The binder covers a largely nonpolar helical surface and the neighbouring polar loops of a PSPase-like HAD-superfamily hydrolase (subfamily IB) from an unclassified Thiomonas. All structures here are computed, and the effects on binding are predictions that no experiment has tested.

Target sequence: MKNNSPVWAAFDFDGTLTQRDSLLPFLRQVLGAGRLAATLTMQAPWLAAYAVGLLANDRAKARLLRHTLGGMHRSILQEHGKSYATNTLPQLLRPAMMQRLRQHQAQGHTCVLVTASLTLYTQDWGLTAGLTQVIGSELAYDENGLATGALQGKNCYGAEKAVRLRELLPSNAKLYAYGDSRGDLEMLAMADKAWVINQENDYGRKLPELK

Starting nanobody (VHH): QVQLQESGGGLVMTGGSLRLSCAVSGRTDGLYLMAWFRQAPGKEREFVSGMILIGGITYSADSVKDRFTISRDKTKNTVYLQMNSLKPEDTAVYYCAAIGFSLFARMRFPSEYDYWGQGTQVTVSS

Computed backbone of the complex, before any changes:
């Protein structure tokens, strides 16, 4: 029985499967370059406060989302999300990481995405890429279908990734985890095999062999 | 895709000043955050000073905030570190680093940075 333990592979998205943050290009598509630049300039003090540790991640993210996507109707955002997942997001992917995903899939492993990125655009991409499940951050909408800027529930970042993954993971599963060093520490710590992906090491270009 | 090249290091007496330069080339339109780090022999790389490029907001480590100033010349695609009142403990290799397309990166952590220069030696003698 124990020799048949299920094997799972959990992937972070931003900086792991993608070369960079996926949120900024999405906001550029939705707002256009001019409105995005103006908004980011107005939000710079809050972005700086986050960068130096004075503002929590979930509050910084909610503030940005409120000032970029807030007030937009769900149907318009969903159209943007689908278009982005199809037309732009594939250009952001790391080939070495996609190859690793394919290697896990070829071995019959359950592959999941665990990400702070918005499910607005990661859900459809992830299912098309053959991931069994996408665990991510979800936008909240008001009774009129307008984005509030808040997330539905908690931001899927840091310890929350590990909590959500643990709730899904079979108790006897062998877990591979892939993430960066910042928002994935807890998820990486729970894994039997973990890889830290960033631009400074070779893992962004070539991974060690999967065993 | 982005290259960083430091210059301006050298030997200087205690109390002296140096100005480090970091020339930025390649695809620079997506850069979000730039910083200077330093590494003394036998120590870990540590944050010195950084800048959010949008809005030009700067932040420096407490150990240097009264003596070092980060600045940017957008027309020359160059970031500077003005180092005044130098002390022997400032002796280190100084690195320029940059983050692209990440709005939620933490400025002080080297692991957050995508691009690094090769470093320039600063030596402060008594």
């Amino acid at each position: 029985m124990k020799n048949n333990s299920p094997v799972w592979a959990a992937f972070d998205f931003d900086g792991t499967l993608t070369q960079r943050d996926s949120l900024l290009p999405f906001l550029r598509q939705v707002l256009g370059a001019g409105r995005l630049a103006a908004t980011l300039t107005m939000q710079a003090p809050w972005l700086a406060a986050y960068a130096v540790g004075l503002l929590a991640n979930d509050r910084a993210k909610a503030r940005l989302l409120r000032h970029t996507l807030g007030g937009m109707h769900r149907s318009i955002l969903q159209e943007h999300g689908k278009s982005y997942a199809t037309n732009t997001l594939p250009q952001l992917l790391r080939p070495a990481m996609m190859q690793r995903l394919r290697q896990h899939q070829a071995q019959g492993h359950t592959c999941v995405l665990v990400t702070a990125s918005l499910t607005l655009y990661t859900q459809d991409w992830g299912l098309t890429a053959g991931l069994t499940q996408v665990i991510g951050s979800e936008l909240a909408y008001d009774e009129n279908g307008l984005a509030t800027g808040a997330l539905q529930g908690k931001n899927c970042y840091g310890a929350e990734k590990a909590v959500r993954l643990r709730e899904l993971l079979p108790s006897n599963a062998k877990l591979y985890a892939y993430g960066d060093s910042r928002g994935d520490l807890e998820m990486l710590a729970m894994a039997d095999k973990a890889w830290v992906i960033n631009q400074e090491n070779d893992y962004g270009r070539k991974l060690p062999e999967l065993k | 895709q982005v290259q960083l090249q430091e210059s301006g290091g050298g030997l200087v007496m205690t109390g002296g000043s140096l100005r480090l330069s970091c020339a930025v080339s390649g695809r620079t339109d997506g850069l979000y955050l730039m910083a200077w780090f330093r590494q003394a022999p036998g120590k870990e790389r540590e944050f010195v000073s950084g800048m959010i490029l949008i809005g030009g907001i700067t932040y420096s480590a407490d150990s240097v905030k009264d003596r070092f100033t980060i600045s940017r010349d957008k027309t020359k695609n160059t970031v500077y570190l003005q180092m005044n009142s130098l002390k022997p403990e400032d002796t280190a290799v100084y690195y320029c680093a940059a983050i692209g397309f990440s709005l939620f990166a933490r400025m002080r952590f080297p692991s957050e940075y995508d691009y690094w220069g090769q470093g320039t030696q600063v030596t402060v003698s008594s």

Numbering runs sequentially along each chain, not by an antibody scheme. Every swap is in the binder. Each design is built on and compared with the parent, the best design so far, and its swaps carry forward only where stated.

The first design combines p.Ile54Leu, p.Leu103Asp and p.Ser111Asp, and ranks far worse. In the parent, Ile54 in CDR2 rests against target Leu40 and Thr41, while in CDR3 Leu103 meets target Leu24 and Leu40 and Ser111 grazes target Ser181. The variant cannot be placed reliably. A carboxylate among leucines is a plausible cost, though the swaps are not separated.

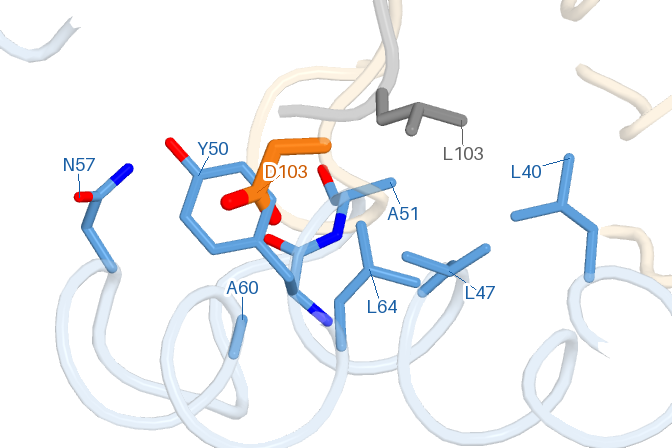
The p.Leu103Asp swap on the parent's pose, with the old side chain gray, the new one orange and target residues, including Leu40, Leu47 and Leu64, blue. Each close-up shows one of several predicted models, with close polar atoms joined by dashes; only those that persist from model to model count as bonds in the text.

With p.Ile57Val, p.Phe101Leu and p.Asp114Phe, the ranking hardly moves. The shorter Val57 loses its hold on target Ala44, Pro45 and Ala48, position 101 trades target Arg20 and Asp21 for Leu24, and position 114 stays peripheral. The pose shifts, and new contacts, such as binder Phe109 against target Arg182, may offset the losses.

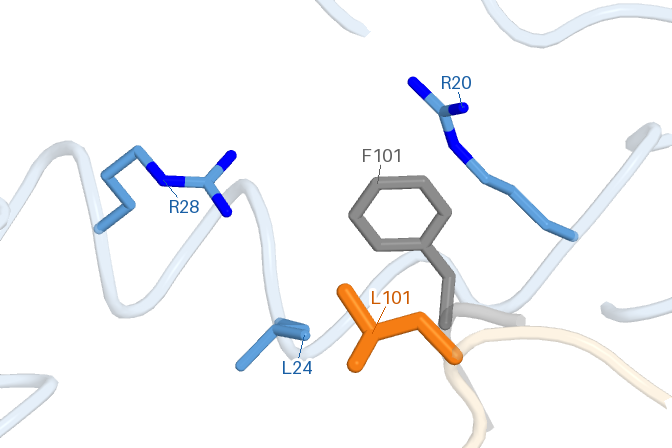
The p.Phe101Leu swap beside target Arg20, Leu24 and Arg28.

A design carrying p.Gly100Leu, p.Leu103Gly and p.Tyr115Leu comes out far behind in the prediction. Of these CDR3 residues, only Leu103 packs firmly in the parent, and glycine removes its whole side chain from target Leu24 and Leu40. That is a likely cause, but there is no trustworthy pose to confirm it.

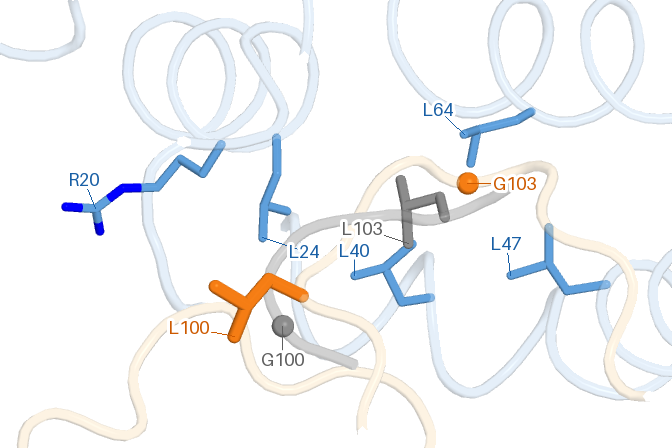
The p.Leu103Gly and p.Gly100Leu swaps near target Arg20, Leu24 and Leu40.

The modelled interaction gets much weaker with p.Phe104Ile, p.Ser111Ala and p.Glu112Gly. The parent's Phe104, in CDR3, nestles among target Tyr50, Ala60, Lys61 and Leu64, and its Glu112 lies against target Arg182. Branched isoleucine may fit poorly where a flat ring sits, although the new contacts are uncertain.

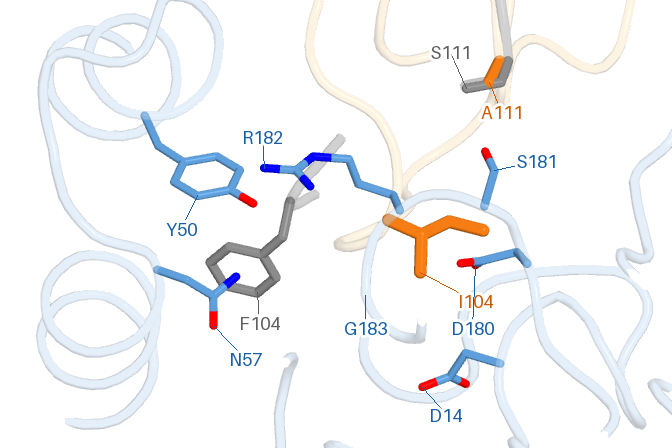
The p.Phe104Ile and p.Ser111Ala swaps on the parent's pose, with target Tyr50, Ser181 and Arg182.

Pairing p.Tyr59Phe with p.Gly100Tyr leaves the design about level with the parent. Phe59 in CDR2 still touches target Val52 and adds Ala48, so the hydroxyl seems dispensable. Tyr100, for all its bulk, only brushes target Arg20, as glycine does, and binder Glu112 loses its packing against target Arg182.

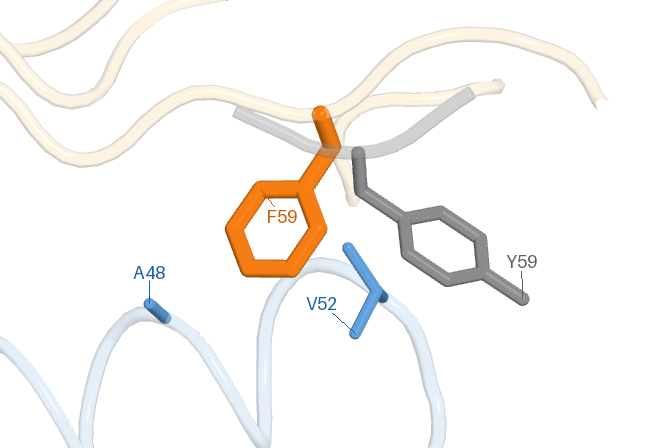
The p.Tyr59Phe swap beside target Ala48 and Val52.

Together, p.Tyr32Lys, p.Leu33Glu and p.Phe104Ser rank far worse. Two charges enter CDR1 at positions that skim the nonpolar target residues Leu47 and Ala51, and a small polar side chain replaces the well-packed ring at 104. Either change could explain why no dependable pose emerges.

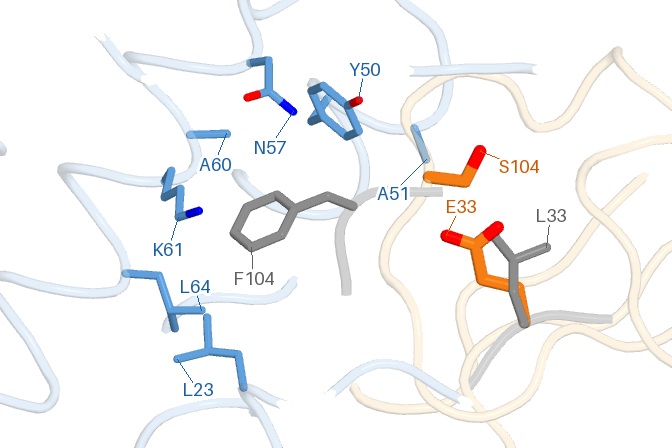
The p.Phe104Ser and p.Leu33Glu swaps on the parent's pose, with target Tyr50, Ala51 and Leu64.

The pair p.Tyr32Arg and p.Phe104Ile falls far behind in the prediction, and its placement is uncertain. The parent's Tyr32 has only a glancing contact with target Leu47, so suspicion rests mainly on the loss of the Phe104 ring.

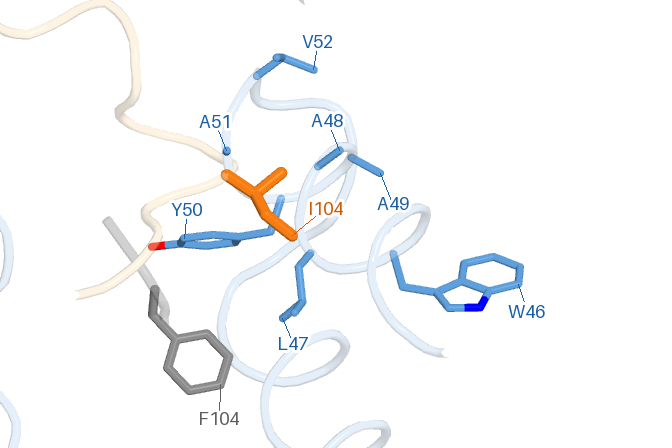
The p.Phe104Ile swap on the parent's pose, with target Leu47, Tyr50 and Ala51.

With p.Phe101Leu, p.Ser102Phe and p.Phe104Tyr, the modelled interaction becomes much weaker. Leu101 has already appeared in a neutral design, which points toward the other swaps. Phe102 adds bulk beside target Asp21, and Tyr104 brings a hydroxyl to a largely nonpolar site, but no reliable pose shows their effects.

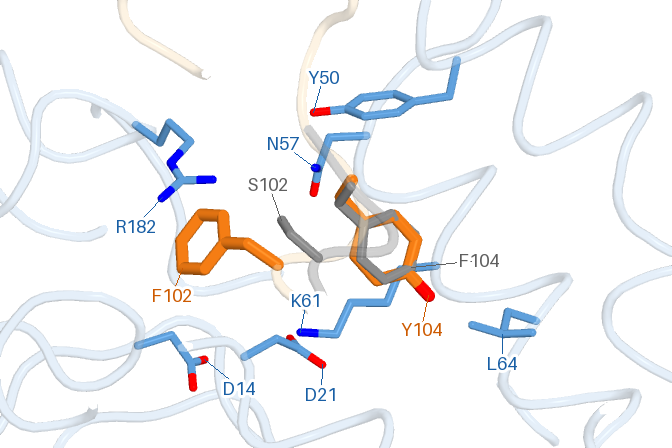
The p.Phe104Tyr and p.Ser102Phe swaps near target Asp21, Tyr50 and Lys61.

Combining p.Phe104Tyr with p.Ala105Val ranks far worse. Tyr104 keeps the contacts with target Tyr50, Ala60 and Lys61 but loses Leu64, while Val105 remains marginal. Binder Phe101 leaves target Arg20, although binder Leu103 gains target Leu23 and Leu64. The hydroxyl may unseat the ring, but these modest changes do not fully explain so large a drop.

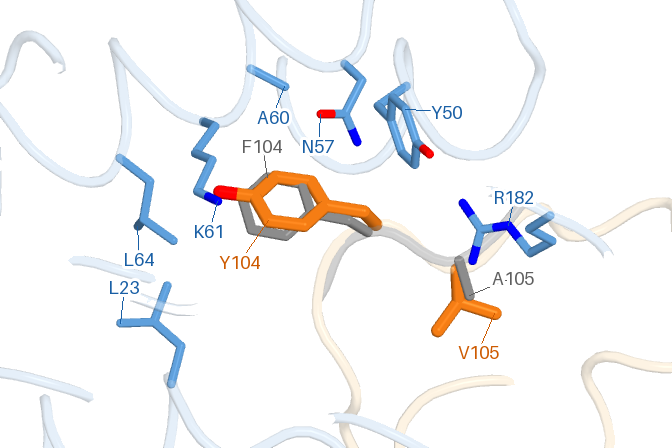
The p.Phe104Tyr and p.Ala105Val swaps with target Tyr50, Ala60, Lys61 and Leu64.

On its own, p.Ile57Tyr comes out ahead in the prediction, and this design becomes the parent. Tyr57 covers the same target residues as isoleucine: Ala44, Pro45 and Ala48. Their small side chains leave a shallow surface that a broad ring probably covers better. Binder Arg106 also gains a hydrogen bond to the backbone of target Tyr50.

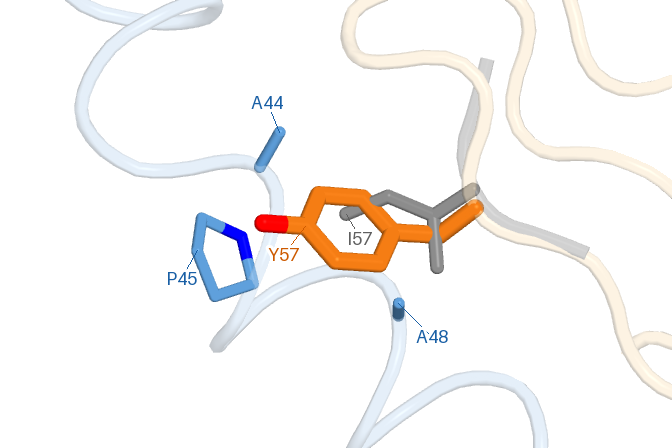
The p.Ile57Tyr swap against target Ala44, Pro45 and Ala48.

Adding p.Phe101Gly and p.Arg108Phe makes the modelled interaction stronger, and both carry forward. Phe101, which leans on target Leu24 in this parent, gives way to a glycine that forms a main-chain hydrogen bond with target Gly15. Phe108 reaches target Val52, whereas arginine has no stable contact. CDR1 also engages: binder Asp29 forms a salt bridge with target Arg20, and binder Tyr32 settles against target Asp21 and Leu24. Removing the ring at 101 may make room for this, but neither swap is tested alone.

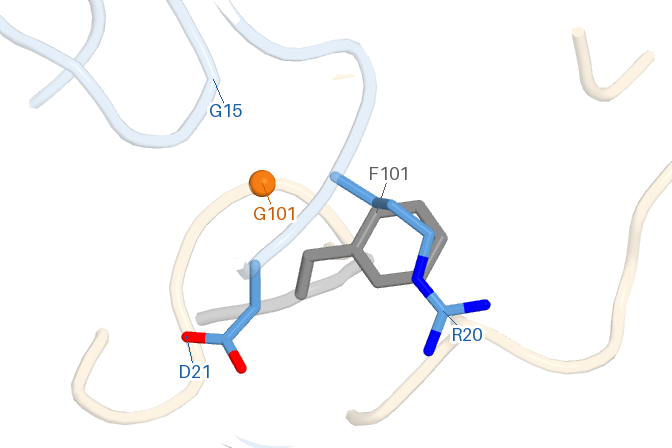
The p.Phe101Gly swap, with the old binder laid onto the new pose, near target Gly15, Arg20 and Asp21.

The single swap p.Gly30Ser ranks about the same. Serine turns a light CDR1 touch on target Arg20 into closer packing, but binder Asp29 loses its salt bridge to that arginine. The two effects may cancel.

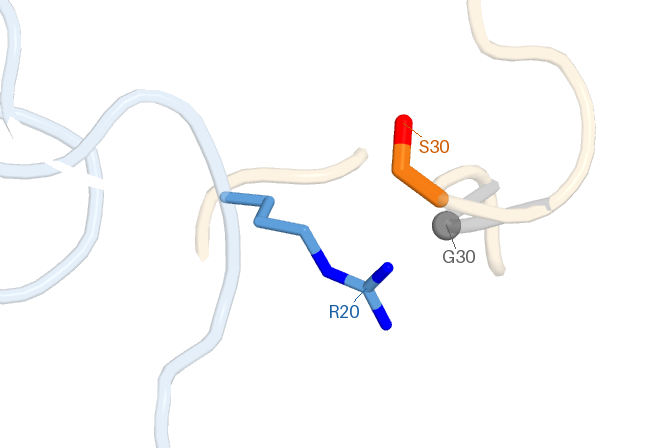
The p.Gly30Ser swap beside target Arg20.

A design with p.Leu103Arg and p.Phe104Leu lands far behind in the prediction. Arginine puts a charge where the parent's leucine meets target Leu24, and Leu104 offers less surface than the ring held by target Leu47, Tyr50, Ala60, Lys61 and Leu64. Without a credible pose, either swap could be responsible.

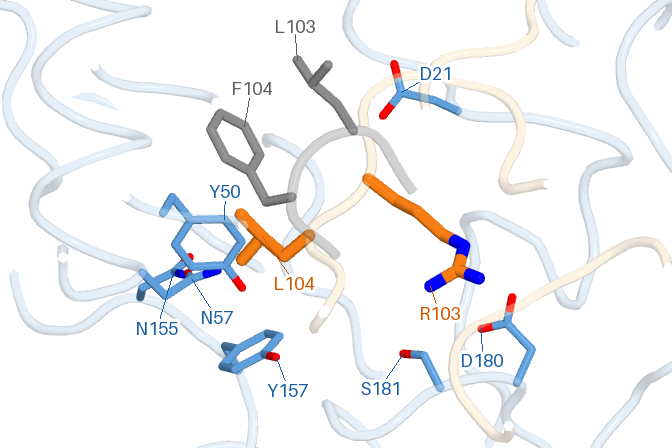
The p.Phe104Leu and p.Leu103Arg swaps on the parent's pose, with target Asp21, Tyr50 and Asn57.

The combination of p.Gly30Ser, p.Ile99Val and p.Phe109Ile ranks better and becomes the parent. Ser30 again presses against target Arg20. In CDR3, Val99 comes just within reach of target Arg182, while Ile109 gives up phenylalanine's contact with it. Binder Phe104 loses its backbone hydrogen bond to target Tyr50. These contacts do not explain the gain, though Ser30 being neutral alone suggests that at least one CDR3 swap contributes.

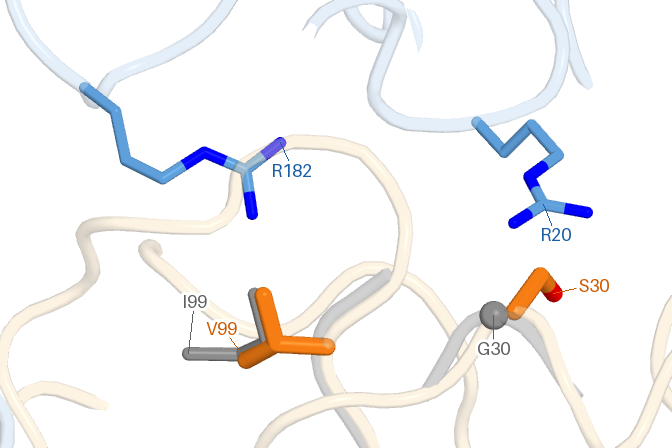
The p.Gly30Ser and p.Ile99Val swaps with target Arg20 and Arg182.

With p.Ser111Thr, the modelled interaction gets weaker. The parent's Ser111 hydrogen-bonds to target Ser181 through both backbone and side chain, and threonine keeps only the backbone bond. Its extra methyl group may turn the hydroxyl away.

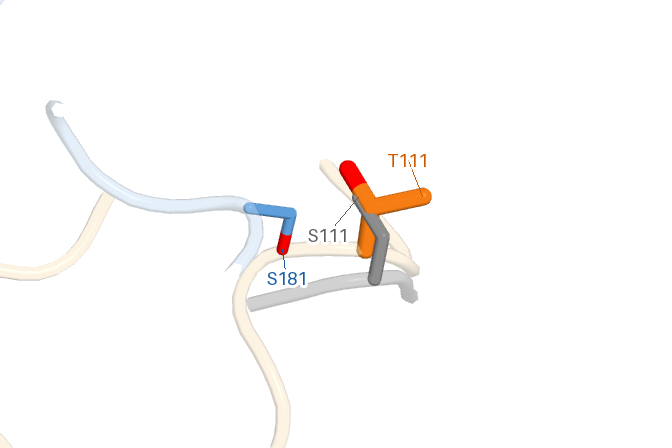
The p.Ser111Thr swap beside target Ser181.

The p.Tyr115Gln design ranks worse. Tyr115, at the end of CDR3, lies against target Tyr203 and hydrogen-bonds to the backbone of target Gln19. Glutamine replaces both with a hydrogen bond to target Tyr203, apparently too little to make up for the ring's surface and reach.

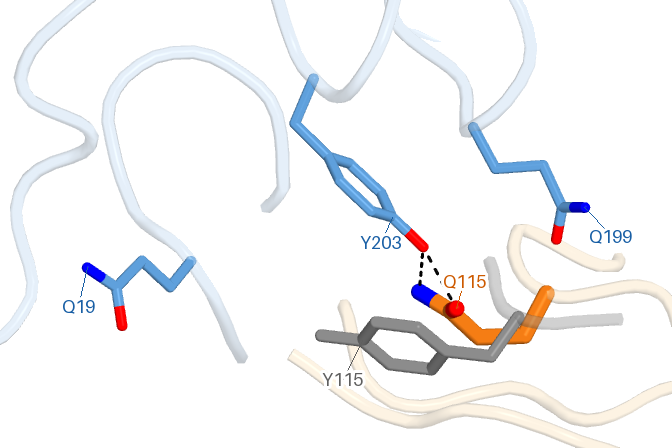
The p.Tyr115Gln swap with target Gln19, Gln199 and Tyr203.

The best design overall carries p.Gly30Ser, p.Ile57Tyr, p.Ile99Val, p.Phe101Gly, p.Arg108Phe and p.Phe109Ile. It ranks far better than the start, and its interface is predicted with confidence.

Final sequence: QVQLQESGGGLVMTGGSLRLSCAVSGRTDSLYLMAWFRQAPGKEREFVSGMILIGGYTYSADSVKDRFTISRDKTKNTVYLQMNSLKPEDTAVYYCAAVGGSLFARMFIPSEYDYWGQGTQVTVSS

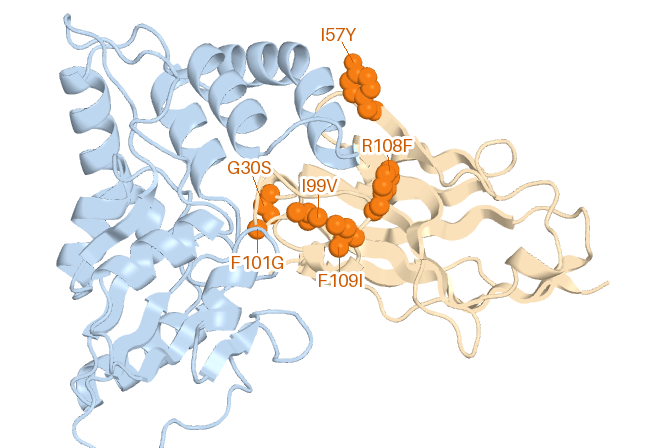
The final complex, with the target pale blue, the binder pale orange and side chains that differ from the start as orange spheres.

Against this target, the predictions favor a hydrophobic CDR3 anchor, with binder Leu103 on target Leu24 and binder Phe104 among target Leu47, Tyr50, Ala60, Lys61 and Leu64. Around it, they favor broad side chains over the nonpolar helical surface, most clearly binder Tyr57 on target Ala44, Pro45 and Ala48. Aromatic rings at binder positions 59 and 108 cover target Val52. Binder Gly101 and Phe108 are supported only as a pair, and Ser30, Val99 and Ile109 only as a group. At the polar loops, the preference is for serine at binder position 111, bonded to target Ser181, and tyrosine at 115, spanning target Gln19 and Tyr203.

The predictions argue against threonine at binder position 111, glutamine at 115 and, above all, disturbing the anchor. Every design with Asp, Gly or Arg at 103, or with Ile, Ser, Leu or even Tyr at 104, ranks far worse, although each also carries other swaps.